# Mutating a minibinder around a loop methionine

A methionine in a loop of the target, a flavodoxin-like fold domain-containing protein from an unclassified Helicobacter, lay at the centre of the site addressed by a 77-residue minibinder. All structures and binding changes described here were predicted by computation, and none was observed experimentally.

Target sequence: MKTLIILAHPNLEESVVNKALTQSIIDADITVRDIYKIYPQGKIDRDKEVALLGSHDKVIFQFPLYWFSCPSLLKEWEDCALSGVSFGPNPKMLANKIFQVITSTGSPIEKYQSDGRNQKTLEEILLPFSLCAKYLGMKVAPIHCTYNTMGMTDELLTQAIESYKKALLEK

Starting binder: LSPFEEDAMDTLKNPEQRESFYRRLANAGTPASRRTLRRARRIAGDDEDDEDDEDDDDAPDGQFSAADMAEIRRVFS

A model of the two together, with the target as the first chain:
């Protein structure tokens, strides 16, 4: 199974947790497309992104949670690339491919419950991503989240890395 | 406070998380991260350090400045 990660992190090299997660898979057979690095001016190459989507079996959006959503360049990427699929010559090209959100939050998981500070789960907050994927005929895998990045001890980070790698290998 | 500021303040309340938070700011090794580390220690009541004129004194006691929060976001997001 060929996996493509659309990685949207504005300052990955300075991130303790997300840099460690990304480095843990550098030798894996996974295409990591760091869009902030590739598109420092924010100009998405639609045809290139559509071709990459077509050549993979699983597509992951990986990003830190910003204001209950994604970093802005991922939204621009989504608008450009998914329009390229939907209005292109093969609008069904993503059918039955797997889509997954992998994200991280500063908060612990308890904040993302009906009785927590945010009153919604991540599945509820990030529902628009799964709706876009389903509209394109994709199968949606459960969201994987690395919670509590701000309070993460070295032991918890080791566990988070193992959990992240496991999520990437599951269908 | 914003959700991210609340998370930082909650982190400082937990001794194991606080020590990891301090270490990671220290390891970043920039003047901004050192300033933010001194502020964090002061907020948590751990600060016995008499350094110095580099602190951002514009923030109210017990709070991070906007510059501190930008640095925390940079390291921990």

That methionine, M150, was surrounded by binder residues from helix 1 (F4, D7, A8), helix 2 (F21) and helix 4 (I72, F76). Salt bridges flanked it, and the binder's tail hydrogen-bonded through its backbone to target H9, N11, S15, V16 and T149. Each trial mutated the binder and was compared with the incumbent, the best design up to that point.

## Trial 1: E6Q, E16K and S20Y

Binder E6 formed a salt bridge with target R117, E16 rested on T153, and S20 hydrogen-bonded to the M152 backbone. With all three replaced, computed binding went down.

Y20 kept the hydrogen bond and spread across target M150 to T153, but Q6 merely packed against R117 and K16 found no stable partner. Binder I72 also left M150. The tyrosine's added contact evidently did not offset the costs, which cannot be assigned to one mutation.

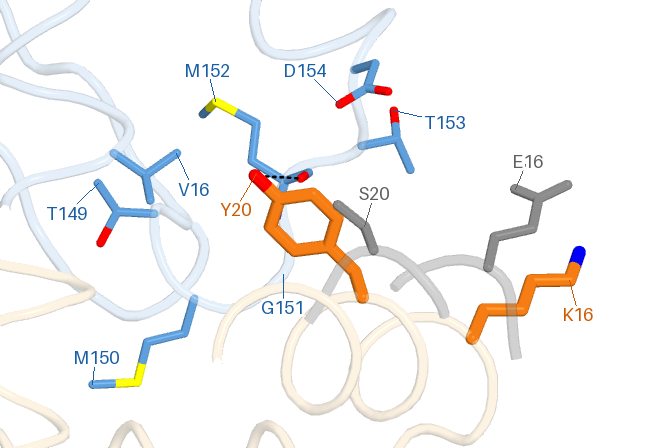
S20Y and E16K beside target V16 and T149 to D154, with old side chains gray, new ones orange and target residues blue. In every panel, a dashed line is a polar contact in that particular model; the text follows the consensus of the predictions, so the two can differ.

## Trial 2: F76N

Binder F76 packed against target M150 while its backbone bonded to T149. Asparagine here lowered computed binding.

Both contacts persisted, although binder E6 lost its salt bridge with R117. A small polar amide probably covers a methionine less well than an aromatic ring does.

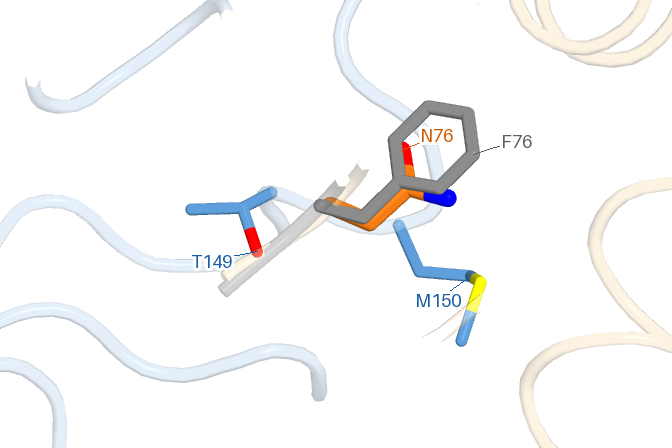
F76N with target T149 and M150.

## Trial 3: F4Y

Binder F4, in helix 1, also lay against target M150. Computed binding held steady when it became tyrosine.

Y4 packed on the same methionine, suggesting that the ring still served and the hydroxyl added little. Binder D7 lost its hold on G106 and the S107 backbone at no evident cost.

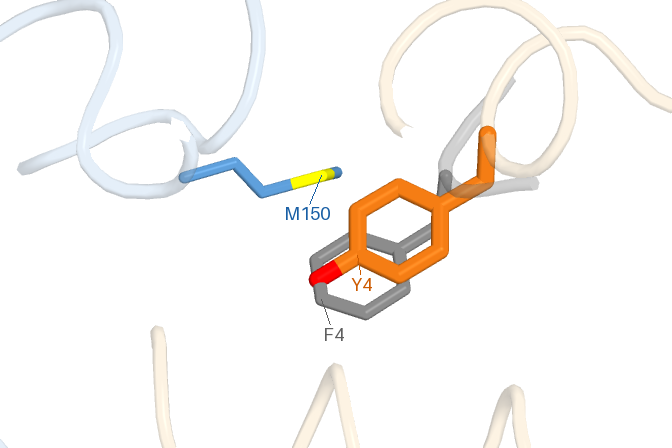
F4Y with target M150.

## Trial 4: Q17Y, F21W and S77Y

In helix 2, Q17 touched target G151 and F21 touched M150, while the terminal S77 bonded through its backbone to H9 and S15. Computed binding fell with the three larger side chains.

Y17 additionally reached T153, W21 bonded to the M150 backbone, and Y77 packed on Y66, G106 and M150. The E6 salt bridge with target R117 disappeared. The combined bulk may have disturbed the fit, despite the richer contacts.

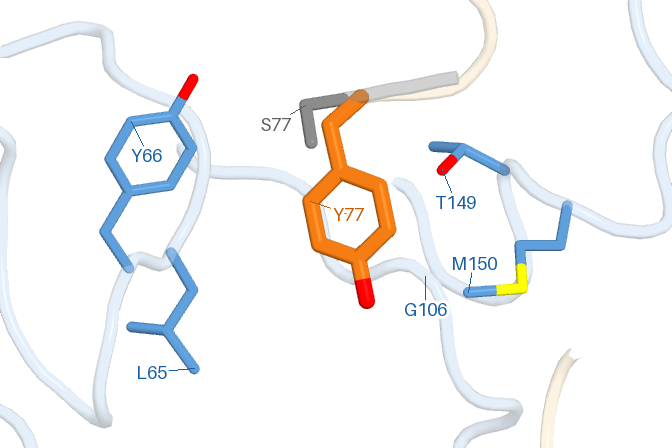
S77Y among target L65, Y66, G106, T149 and M150.

## Trial 5: A8V

The methyl group of binder A8 sat against target M150. Enlarging it to valine sent computed binding down.

V8 still touched M150, but nearby E6 parted from target R117 and P3 moved against it. Valine may have been too bulky for this spot, and its branched side chain also suits a helix less well than alanine.

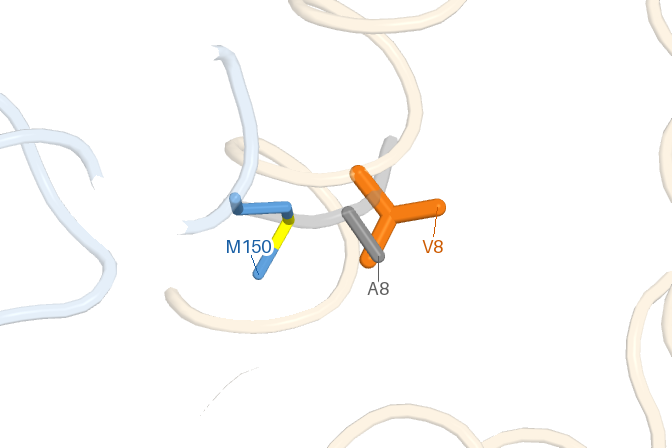
A8V with target M150.

## Trial 6: P3A, F4Q and F21Y

Binder P3 packed on target F68, and both F4 and F21 on M150. Computed binding dropped sharply.

The binder could no longer be placed reliably, so new contacts could not be read. Making two of the methionine's hydrophobic neighbours more polar is a plausible cause, though the proline change may have contributed.

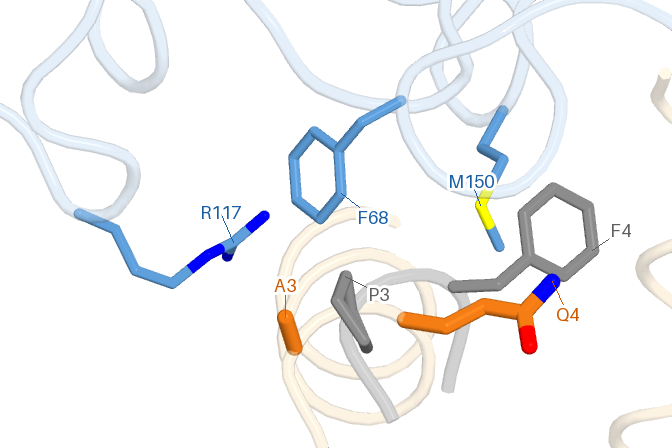
P3A and F4Q with target F68, R117 and M150.

## Trial 7: F4M, E16K and R41K

Binder F4 contacted target M150 and E16 contacted T153, whereas R41, in helix 3, had no lasting partner on the target. Together these mutations left computed binding about level.

M4 and K16 only grazed their former partners, and K41 remained out of contact. Position 4 apparently tolerated another hydrophobic side chain, and E16K seems an unlikely sole cause of the decline in trial 1.

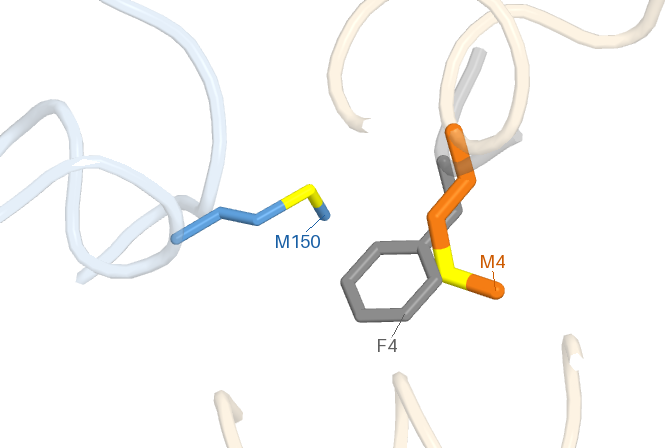
F4M with target M150.

## Trial 8: V75I

Binder V75, in helix 4, made a backbone-to-backbone hydrogen bond with target V16. Isoleucine brought no appreciable change in computed binding.

The bond survived, as expected for a main-chain interaction, and the extra carbon found no new partner.

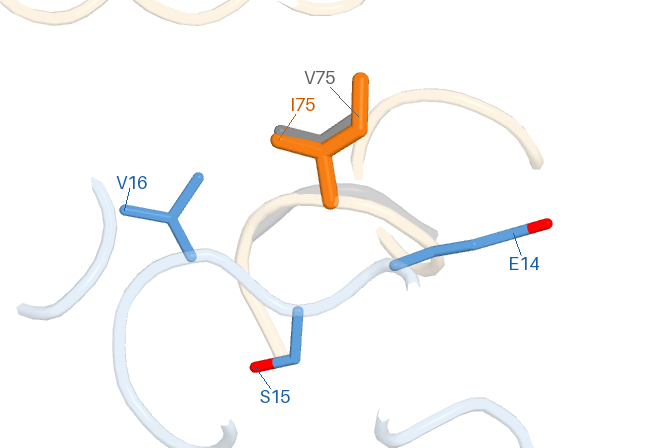
V75I beside target E14, S15 and V16.

## Trial 9: P3S

Binder P3 lay on the ring of target F68. With serine in its place, computed binding declined.

S3 left F68 and only brushed R117. Proline's nonpolar ring, or its rigidity at the start of helix 1, may have been what serine failed to supply.

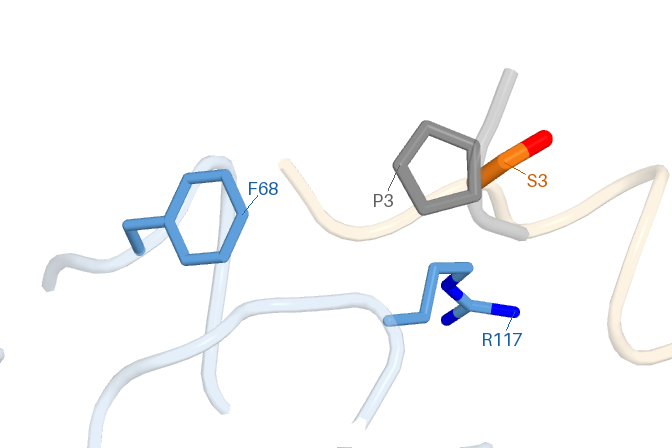
P3S with target F68 and R117.

## Trial 10: E6V, D7A and R73E

Binder E6 and D7 both formed salt bridges with target R117. D7 also hydrogen-bonded to S107 and packed on G106 and M150, while R73 had no consistent contact. Computed binding stayed much the same.

V6 packed on R117, A7 retained packing without the polar bonds, and E73 stayed unengaged. Binder D10 took up a salt bridge with R117, which may have compensated. The original bridges were thus replaceable, and their loss alone is a doubtful explanation for earlier declines.

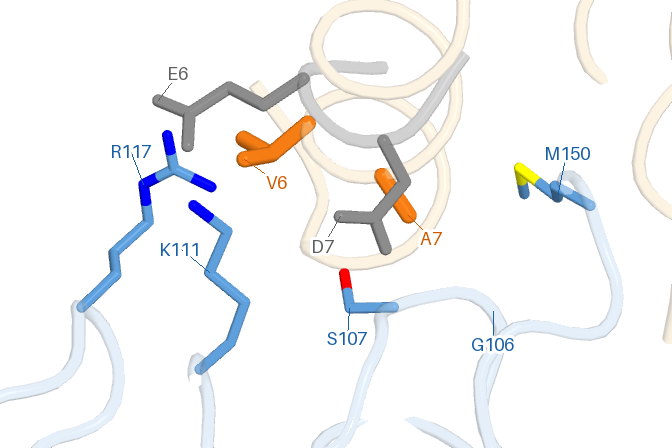
D7A and E6V near target G106, S107, K111, R117 and M150.

## Trial 11: V75R

Binder V75 still engaged the target only through its backbone bond with V16. Arginine raised computed binding, and this design became the incumbent.

R75 preserved that bond and added both a salt bridge with target E14 and a hydrogen bond to its backbone. Neighbouring R74 gave up its own bridge with E14, and binder S77 gained a backbone bond to N18. Since isoleucine had made no difference, the gain probably came from a long, charged side chain able to reach the glutamate.

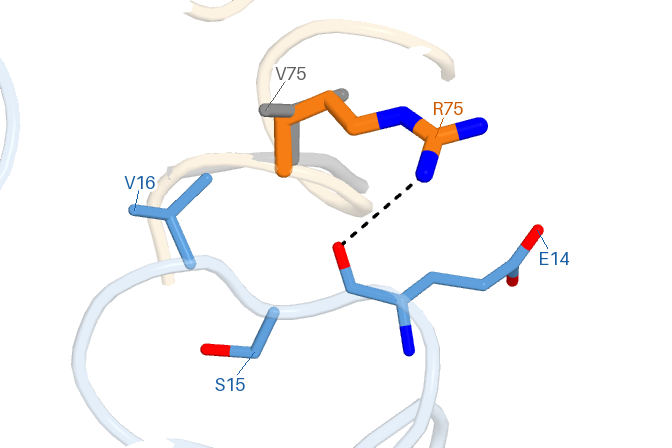
V75R beside target E14, S15 and V16.

## Trial 12: T11V, E71V and R73H

In the incumbent, binder T11 packed on target M150, E71 had no regular contact, and R73 just skimmed Y66. Computed binding went up, and the three mutations were carried forward with V75R.

V11 covered both M150 and G151, H73 settled on Y66, and V71 stayed out of contact. Binder R74 regained its bridge with E14, while the N-terminus left target W67 and F68 and P3 shifted to R117. Exchanging a hydroxyl for a methyl beside the methionine and placing a ring against the tyrosine could each have helped, but neither was tested alone.

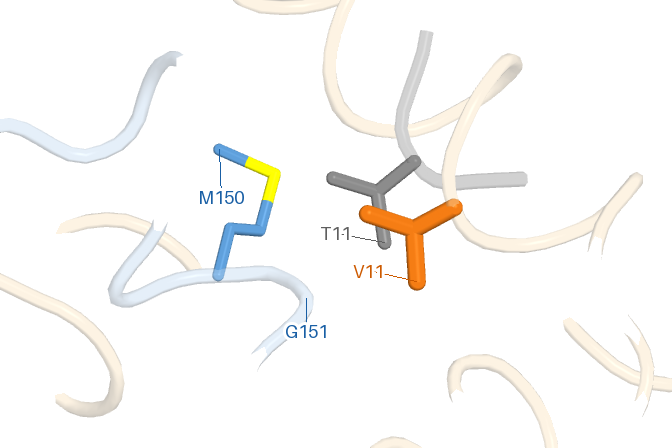
T11V with target M150 and G151.

## Trial 13: R24W

Binder R24, in helix 2, packed on target V16, bonded to the M152 backbone and formed a salt bridge with D154. Computed binding was essentially unchanged by tryptophan.

W24 kept the V16 and M152 contacts and exchanged the bridge for packing on L157. Hydrophobic contact seemingly made up for the lost charge pair.

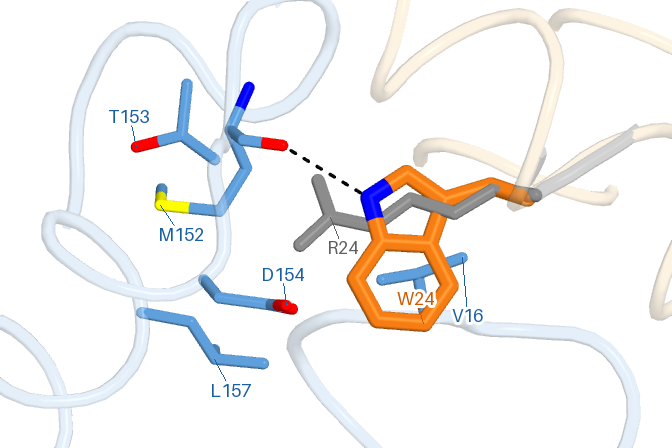
R24W among target V16, M152, T153, D154 and L157.

## Trial 14: P31K

Binder P31, in helix 3, made no sustained contact with the target. Lysine there moved computed binding neither up nor down to any clear degree.

K31 was likewise away from the interface, which probably explains the indifference.

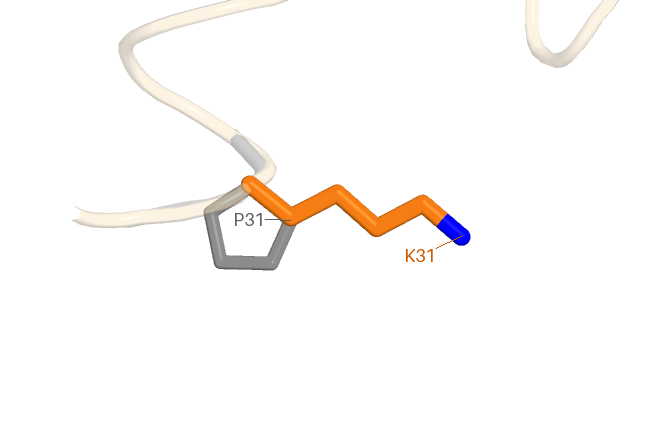
P31K, with no target residue near enough to be drawn.

## Trial 15: Q17H, H73Y and F76S

Binder Q17 lay on target G151 and H73 on Y66, while F76 packed on M150 and bonded to T149 through its backbone. Computed binding went down steeply.

H17 extended to T153, and Y73 and S76 kept their predecessors' partners. However, binder F21 came off M150 and R24 lost its bridge with D154. F76S is the leading suspect, given the result with asparagine, although it was not isolated.

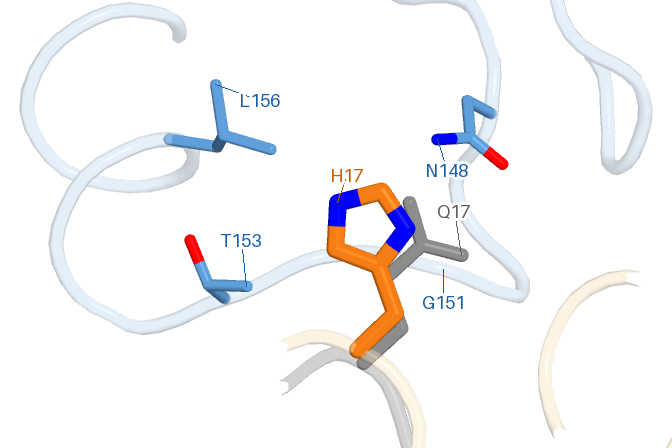
Q17H near target N148, G151, T153 and L156.

## The resulting design

The best design came from trial 12 and carried T11V, E71V, R73H and V75R. Its computed binding was far above that of the starting binder, and its interface was predicted with confidence.

Final binder: LSPFEEDAMDVLKNPEQRESFYRRLANAGTPASRRTLRRARRIAGDDEDDEDDEDDDDAPDGQFSAADMAVIHRRFS

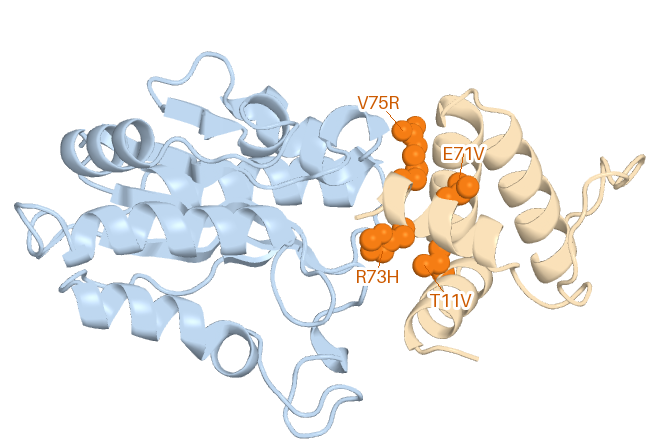
The final complex, with the target pale blue, the binder pale orange and the side chains that differ from the start as orange spheres.

## What the target wants from a binder

The predictions favor a hydrophobic enclosure for target M150, formed by binder F4, V11, F21, I72 and especially F76. Position 4 accepted tyrosine or methionine, while position 8 did better as alanine than valine. They also favor arginine at 75, facing target E14, in a tail whose backbone bonds to H9, S15, V16, N18 and T149. Histidine at 73 against Y66 belonged to a successful combination, and proline was preferable to serine at 3.

The salt bridges from positions 6, 7 and 24 could be traded for other contacts, and the helix 3 changes appeared immaterial. The modelled results argue against small polar residues at 76, against making several neighbours of M150 polar at once, and against adding bulky aromatics merely to multiply contacts.